# Varying a minibinder against a ParE-like toxin domain

The binder covered a mixed surface on a bacterial ParE-like toxin domain-containing protein. The target's strands offered a patch of valine, leucine and phenylalanine side chains with an aspartate beside it, while its helices contributed arginines, and the site extended to the end of its chain.

Target sequence: MKSHATGRFWSRYRALPPPVQAQALKQYRLWLRDPTHPSLHFKPVGCLWSVRVTRSVRALGVRDGETMVWFWIGSHDEYERIIKE

The binder, an 83-residue minibinder, laid its first helix against the strands and neighbouring loops, and its fourth helix against the target's helices.

Starting binder sequence: QRLLTKTEFIASLQEINFQLTQALAQGLGTEEELFRQAVEKAKQAIARLTPDKQRQIEALLRRVRTAEDFEDFVDAGEEVVLQ

The predicted pose of the binder on its target:
């Protein structure tokens, strides 16, 4: 599966604290290697896809054919507002 | 025709934007042609929202002039459905 991250994803990423940025890259590399790894919590949520970056940070993507398009990363509270409903 | 859920709408706009970006990078048409196609797809998705959301997001779409502006529109449209 191919991976792409939007400009808006990177803008959100750069606004995160440096330790969270480092963890996000670690989780991304893990996802490329083994998307079923338990720490990722990689799963569908509605029409989106979710991964866990830290206890308090999530990332969201949309699947377009063979490509995962990561468009969002942010706090768990905001994530709940997006996926709830 | 069934209304889209919040995440279905977000997914639709993100897919449209990604497809536009890829088509431009691959030279699959002129910027004007590809942008017009993305706008038409966005209008189809907007038509599947409640009337209030349609009005708000159509107003945002009317301000979009170029393919470069489209990503900003996607972000703004997502914020409307998250309110």
């Amino acid at each position: 599966m191919k991976s792409h991250a939007t400009g808006r994803f990177w803008s959100r990423y750069r606004a995160l604290p440096p330790p969270v940025q480092a963890q996000a890259l670690k989780q991304y590399r893990l996802w490329l290697r083994d998307p079923t790894h338990p720490s990722l919590h990689f799963k569908p949520v509605g029409c989106l896809w979710s991964v866990r970056v830290t206890r308090s940070v999530r990332a969201l993507g949309v699947r377009d054919g063979e490509t995962m398009v990561w468009f969002w990363i942010g706090s768990h509270d905001e994530y709940e507002r997006i996926i709830k409903e | 025709q069934r209304l889209l859920t919040k995440t279905e709408f977000i997914a639709s706009l993100q897919e449209i934007n990604f497809q536009l970006t890829q088509a431009l990078a691959q030279g699959l048409g002129t910027e004007e042609e590809l942008f017009r196609q993305a706008v038409e797809k966005a209008k189809q998705a907007i038509a599947r929202l409640t009337p209030d959301k349609q009005r708000q997001i159509e107003a945002l779409l009317r301000r979009v002039r170029t393919a470069e502006d489209f990503e900003d529109f996607v972000d703004a449209g997502e914020e409307v459905v998250l309110q």

All structures and binding outcomes here were computed, not measured. Each step made one or more replacements in the parent sequence, meaning the best design up to that point, and these were carried forward only if the variant ranked higher.

1. Against the target, the Asp75Glu form was predicted to perform far worse than the parent sequence. On the binder's fourth helix, Asp75 had rested against target Arg8 and formed salt bridges with Arg8 and Arg12. Glutamate keeps the charge but adds a methylene group, which may have spoiled the fit in this background. The variant could not be placed reliably on the target, so its contacts offered no check on that idea.

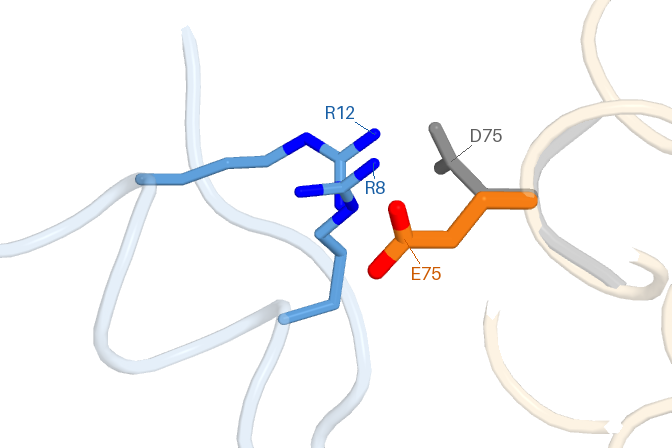
Asp75Glu, overlaid on the parent's pose, with the old side chain in gray, the new one in orange and target Arg8 and Arg12 in blue. Throughout, dashed lines are the polar contacts of just the one model drawn; the description keeps to bonds found in a majority of the models.

2. Ala11Tyr with Phe18Ile appeared highly detrimental to predicted binding. On the first helix, Phe18 had lain against target His4, Asp64, Thr67 and Val69, whereas the smaller isoleucine reached only Asp64 and Val69. Tyr11 added contact with target Val62, but binder Glu71 lost its hydrogen bond to the backbone of target Arg8. Either the missing ring at 18 or the added bulk at 11 could have been responsible.

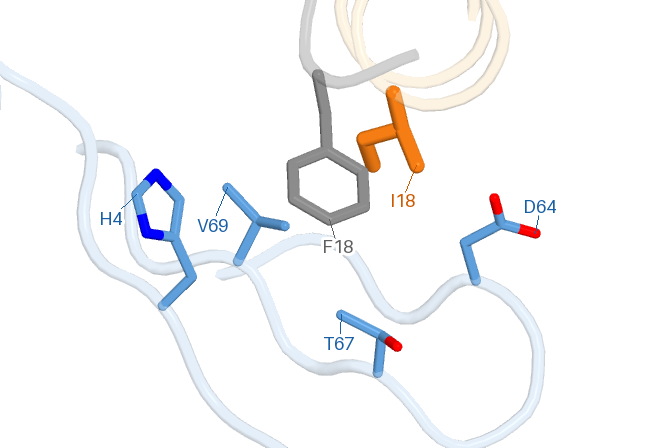
Phe18Ile beside target His4, Asp64, Thr67 and Val69.

3. Per the model, Gln14Val probably boosted affinity for the target by a wide margin. The first-helix glutamine had touched target Val62 and Phe71; valine kept these neighbours and added Val69. A compact nonpolar side chain plausibly suited this greasy patch better than an amide, which is costly to bury without hydrogen-bond partners. Nearby, binder Ala11 shifted from target Cys47 to Val62, and binder Glu15 from Val62 to Asp64. Val14 was carried forward.

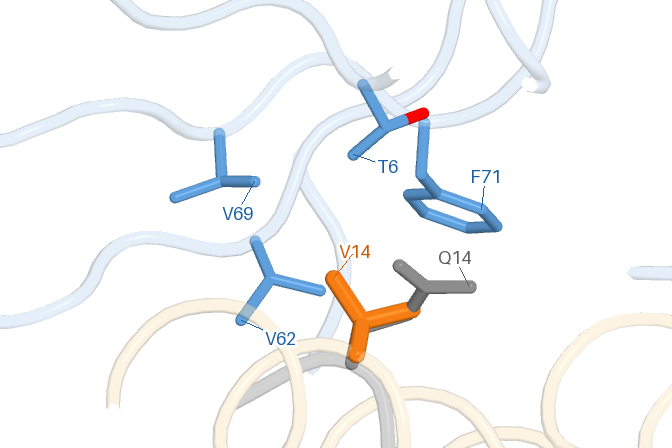
Gln14Val among target Thr6, Val62, Val69 and Phe71.

4. The modelled affinity of the Gln19Arg, Asp75Glu and Leu82Val variant probably rose above that of the parent sequence. On the first helix, Arg19 turned a hydrogen bond with target Asp64 into a salt bridge. On the fourth, Val82 kept leucine's contact with target Ile82 and added Arg81, while Glu75 touched target Arg8 without aspartate's salt bridge. Since Asp75Glu alone had fared badly in step 1, its companions or the new background may have compensated. All three replacements were kept.

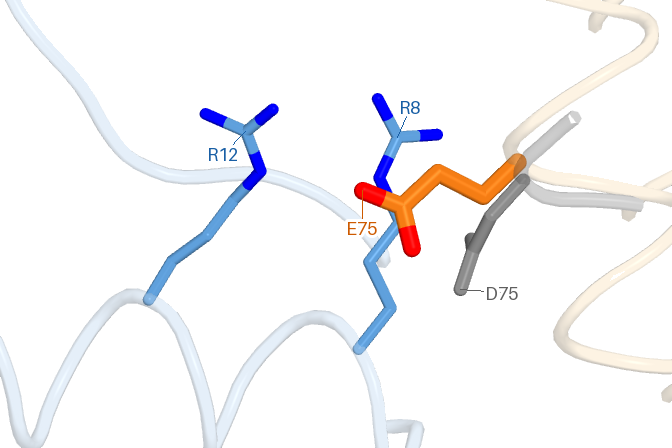
Asp75Glu next to target Arg8 and Arg12.

5. The form carrying Val14Leu, Glu15Tyr and Glu75Tyr was computed to perform much worse than the parent sequence. Val14 had fitted against the hydrophobic strand patch, Glu15 against target Asp64, and Glu75 against target Arg8. All three side chains grew, so crowding was a possible cause, but no dependable arrangement of the complex emerged to show it.

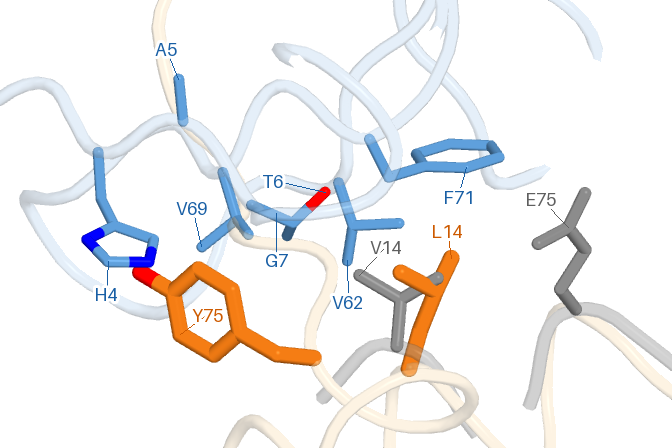
Glu75Tyr and Val14Leu, overlaid on the parent's pose, near target Thr6, Gly7, Val62, Val69 and Phe71.

6. Glu15Thr with Glu78Arg appeared beneficial to predicted binding. Threonine kept the contact with target Asp64 while removing a negative charge beside it, which presumably eased repulsion. The fourth-helix change looked less helpful: binder Glu78 had formed a salt bridge with target Arg8, whereas Arg78 sat near the equally positive target Arg12. However, binder Asp72 now paired with Arg8 instead. Both replacements entered the parent sequence, with their separate contributions unresolved.

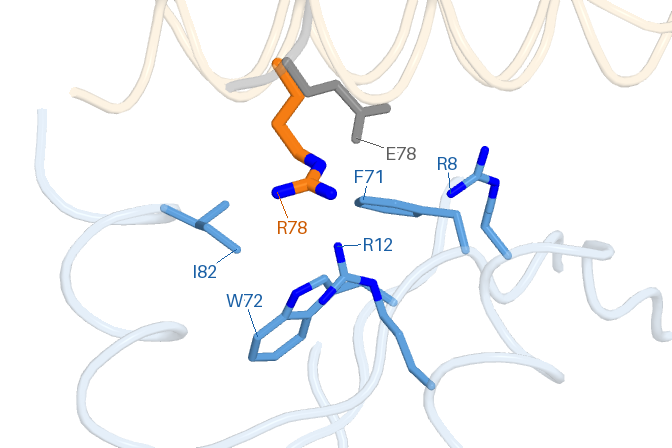
Glu78Arg with target Arg8, Arg12, Phe71, Trp72 and Ile82.

7. According to the model, Phe18Asn and Val82Tyr together probably lowered affinity. Asn18 hydrogen-bonded to target His4 and still touched Val69, but gave up the ring's contacts with Asp64 and Thr67. Tyr82 met target Arg81 and Ile82, just as valine had. As in step 2, the result suggested that a broad, flat side chain was useful at 18, though neither step isolated it.

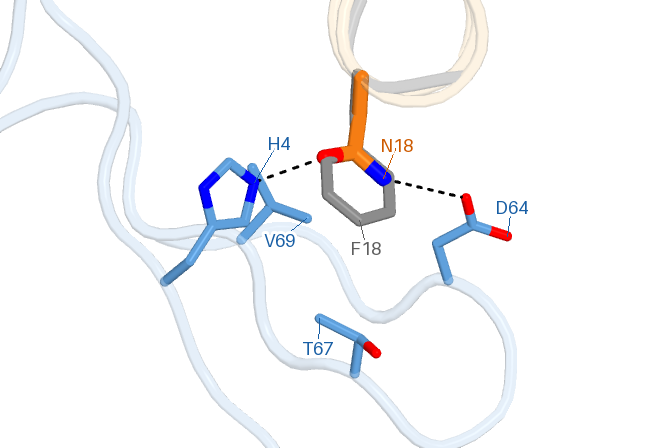
Phe18Asn beside target His4, Asp64, Thr67 and Val69.

8. With Lys6Glu, Asp72Gln and Glu75Tyr, the expected affinity probably sank below that of the parent sequence. Early in the first helix, Lys6 had hydrogen-bonded to the backbone of target Arg81, Ile82 and Lys84. Glutamate cannot donate such bonds and only grazed Lys84. Neutralizing binder positions 72 and 75 also removed their salt bridges to target Arg8 and Arg12. A new bridge from binder Arg78 to target Glu78 apparently fell short of making up the difference.

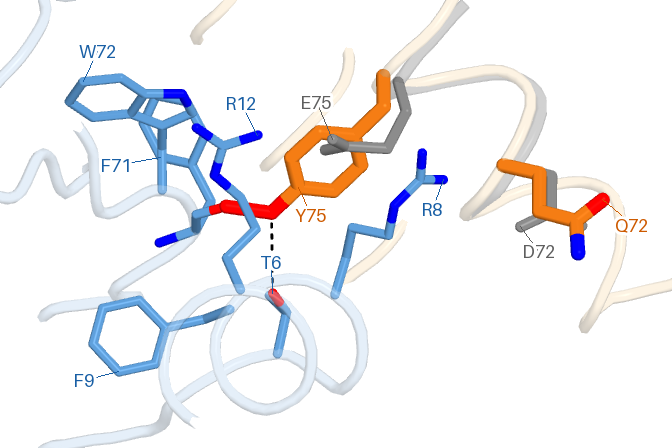
Glu75Tyr and Asp72Gln near target Thr6, Arg8, Phe9 and Arg12.

9. Against the target, the Ala11Ile and Arg19Tyr form was predicted to do far worse than the parent sequence. Ala11 had sat against target Val62, and Arg19 had paired with target Asp64. The variant had no trustworthy modelled placement, leaving the cause open. Tyrosine could not supply the salt bridge, and the poor showing of both larger residues at 11, here and in step 2, hinted at limited room.

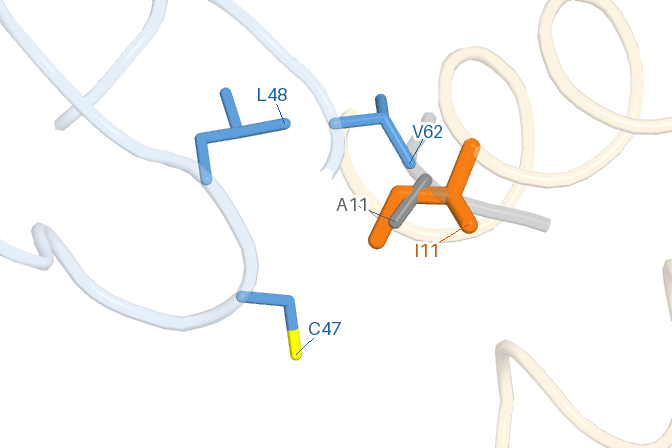
Ala11Ile with target Cys47, Leu48 and Val62.

10. The combination of Arg19Phe, Asp72Glu and Glu75Asp appeared severely detrimental to computed binding. Phe19 touched target Asp64 but could not pair with its charge, and binder Phe18 lost contact with that aspartate. Glu72 made no steady contact, while Asp75 bridged to target Arg8 instead of Arg12. These positions thus stopped offering a charged partner to target Asp64 and Arg12, a plausible source of the drop.

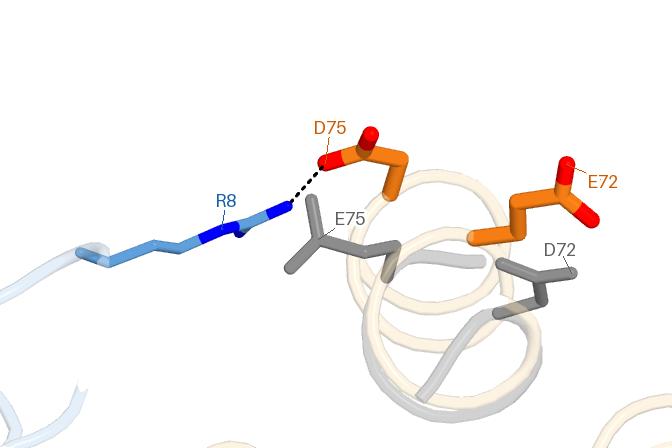
Glu75Asp and Asp72Glu beside target Arg8, with the parent overlaid on the variant's pose.

11. Per the model, Thr7Met, Thr15Lys and Glu71Gln together probably left affinity unchanged. On the first helix, Met7 traded threonine's hydrogen bonds with target Glu85 and the Cys47 backbone for nonpolar contact with Val45 and Ile83. Lys15 added contact with target Val62. Gln71 still touched target Arg8 but lost glutamate's hydrogen bonds to Thr6 and the Gly7 and Arg8 backbone. Gains and losses may have cancelled, and the parent sequence stayed.

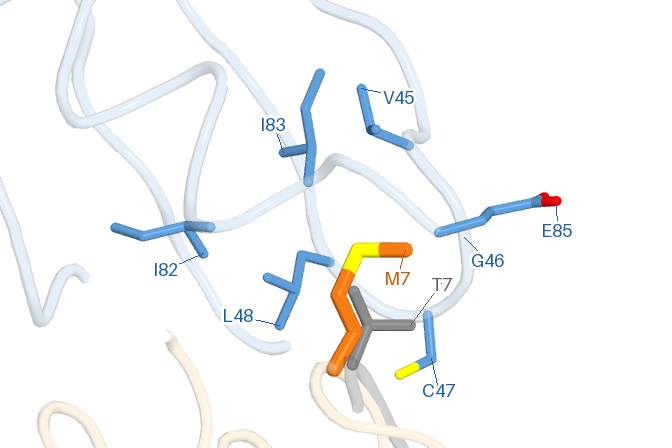
Thr7Met among target Val45, Cys47, Leu48, Ile83 and Glu85.

12. The Lys6Pro, Thr7Glu and Val82Leu variant's predicted affinity probably fell below that of the parent sequence. Proline, which has no hydrogen-bond donor, lost lysine's hold on the backbone near the target's C-terminus. Glu7 kept only the contact with target Leu48, and Leu82 touched target Ile82 but no longer Arg81. Every edited position lost something, so none could be singled out.

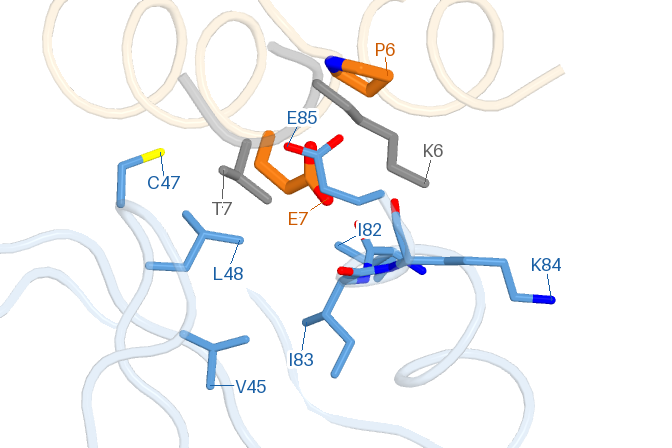
Thr7Glu and Lys6Pro near target Cys47, Leu48, Ile82, Lys84 and Glu85.

13. In the predictions, the Lys6Ala, Thr7Ser and Ile10Glu form performed far worse than the parent sequence. Ala6 and Ser7 touched target Glu85 and Leu48, respectively, but made none of their predecessors' hydrogen bonds. Ile10, a turn further along, had nestled against target Leu48 and Phe71; glutamate kept only Phe71. Putting a charge on that nonpolar surface probably added to the cost.

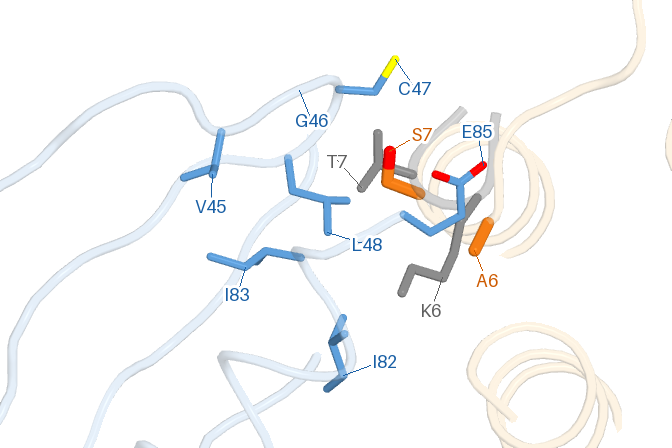
Thr7Ser and Lys6Ala near target Cys47, Leu48, Ile82 and Glu85.

14. Ile10Leu, Glu71Asn and Glu75Tyr jointly appeared detrimental to modelled binding. The differently branched Leu10 held on to target Leu48 but missed Phe71. The shorter Asn71 merely brushed target Thr6 and Arg8, losing glutamate's hydrogen bonds, and Tyr75 could not form the salt bridge to target Arg12. As in step 8, binder Arg78 paired with target Glu78 without rescuing the variant.

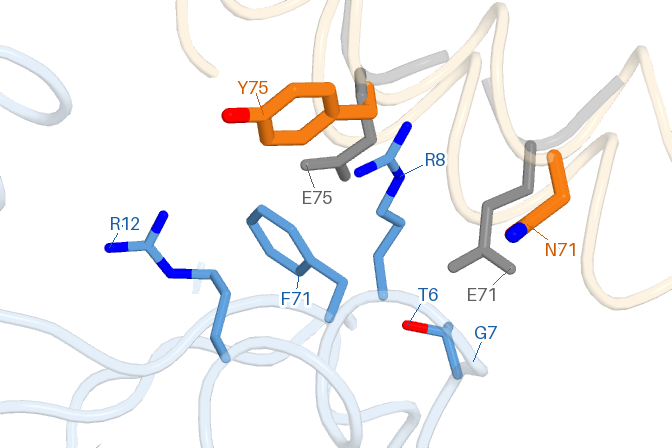
Glu71Asn and Glu75Tyr with target Thr6, Gly7, Arg8, Arg12 and Phe71.

15. By the model's estimate, Thr5Ser, Thr15Ile and Arg78Lys probably did not alter affinity. Thr5, in the binder's opening loop, had scarcely reached target Glu85, so little was lost when serine made no steady contact. Ile15 kept target Asp64 as a neighbour and added Val62, while Lys78 left a positive charge near target Arg12. The interface chemistry changed little, and the replacements were not kept.

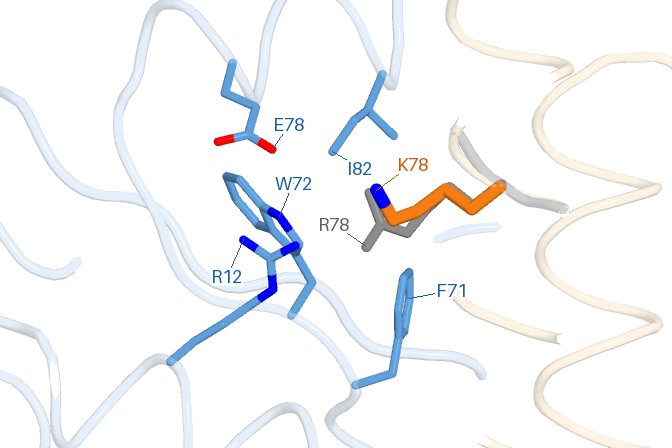
Arg78Lys among target Arg12, Phe71, Trp72, Glu78 and Ile82.

16. The computed affinity of the Thr7Glu, Ile10Phe and Arg78Leu variant probably sank far below that of the parent sequence. Glu7 again lost threonine's hydrogen bonds, and binder Lys6 lost its bond to the backbone of target Ile82. Yet Phe10 gained contact with target Ile82, Leu78 met target Phe71, and binder Glu79 paired with target Arg12. The contacts did not readily explain so large a fall; charge at 7 or bulk at 10 may have contributed.

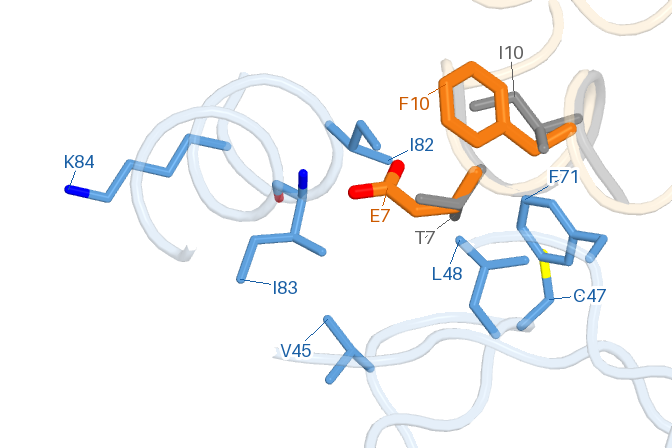
Thr7Glu and Ile10Phe near target Cys47, Leu48, Phe71 and Ile82.

17. Against the target, the Thr7Tyr form was predicted to perform on a par with the parent sequence. Tyrosine gave up the hydrogen bonds to target Cys47 and Glu85, but spread across Val45, Gly46, Leu48 and Ile83 and bonded to the Ile83 backbone. Binder Lys6 lost its bond to target Arg81. Position 7 evidently had room for a ring, but the exchange looked even, and threonine stayed.

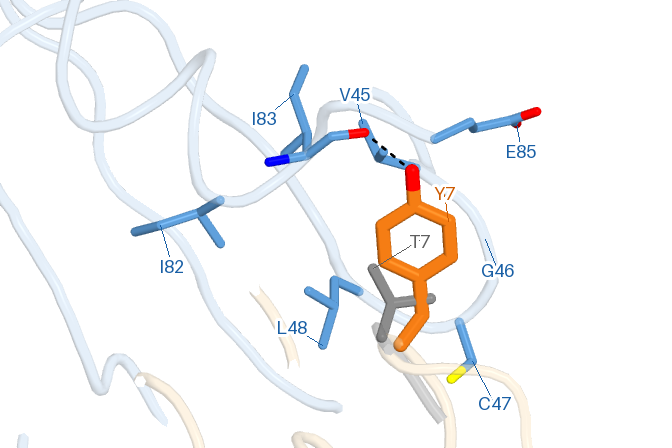
Thr7Tyr among target Val45, Gly46, Cys47, Leu48, Ile83 and Glu85.

18. Taken together, Thr15Ile, Phe18His and Glu71Ser appeared inconsequential for predicted binding. His18 retained contact with target His4 and Val69, though not Asp64 or Thr67, and Ile15 again added target Val62. Ser71 lost glutamate's hydrogen bonds and hardly reached target Arg8. Histidine's flat ring may have partly stood in for phenylalanine, and the bonds from position 71 seemed dispensable here, as in step 11. The parent sequence was retained.

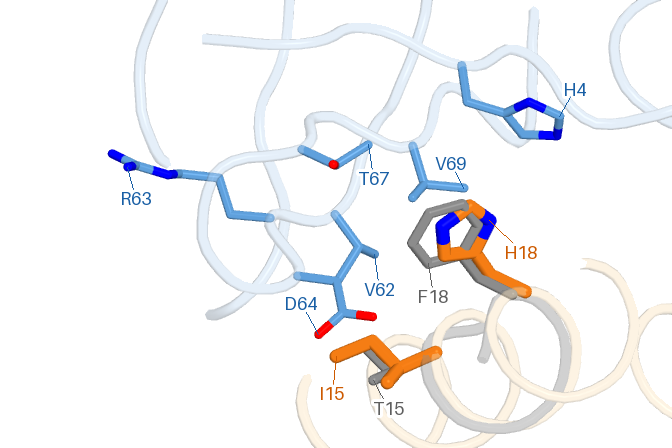
Phe18His and Thr15Ile beside target His4, Val62, Asp64, Thr67 and Val69.

19. Per the model, Arg19His probably made no difference to affinity. Arginine's salt bridge with target Asp64 gave way to a hydrogen bond and close contact with the same residue. This suggested that a suitable polar partner could serve the aspartate without a full positive charge. Arginine stayed.

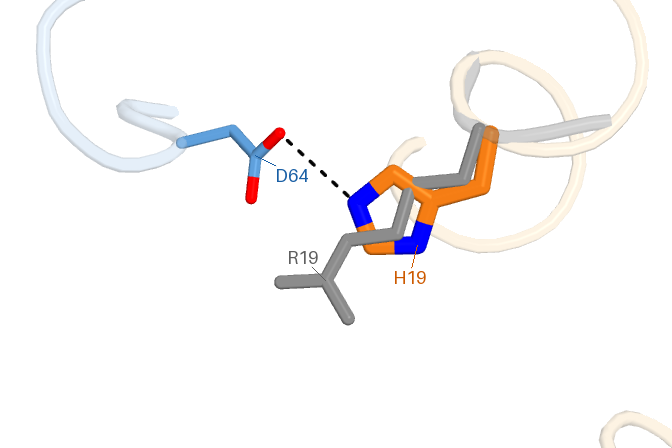
Arg19His next to target Asp64.

The best design overall was the one from step 6, which carried Gln14Val, Glu15Thr, Gln19Arg, Asp75Glu, Glu78Arg and Leu82Val. It ranked far above the start in predicted binding, and its interface was modelled with confidence.

Final binder sequence: QRLLTKTEFIASLVTINFRLTQALAQGLGTEEELFRQAVEKAKQAIARLTPDKQRQIEALLRRVRTAEDFEDFVEAGREVVVQ

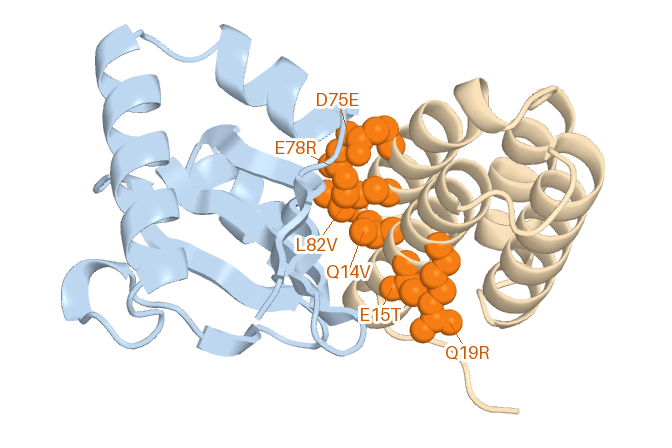
The whole final complex, with the target in pale blue, the binder in pale orange and the side chains that differ from the start as orange spheres.

For this target, the predictions favored a closely fitted nonpolar face on the binder's first helix. The clearest evidence was for valine at 14, against target Val62, Val69 and Phe71. Grouped replacements pointed, less directly, to isoleucine at 10, a small residue at 11 and an aromatic ring at 18. Beside target Asp64, they favored arginine or histidine at binder position 19 and a non-acidic residue at 15.

Around that core, the better-ranked designs had lysine at 6 to bond with the target's C-terminal backbone, acids at 72 and 75 facing target Arg8 and Arg12, and valine at 82 against target Arg81 and Ile82. Which acid suited position 75 seemed to depend on the rest of the sequence. Binder positions 5, 15 and 71 allowed some variety, and 7 accepted threonine, methionine or tyrosine. The changes to avoid, judged mostly from combinations, were acids at 6, 7 or 10, extra bulk at 10, 11 or 14, loss of the ring at 18, phenylalanine or tyrosine at 19, and tyrosine in place of the acid at 75.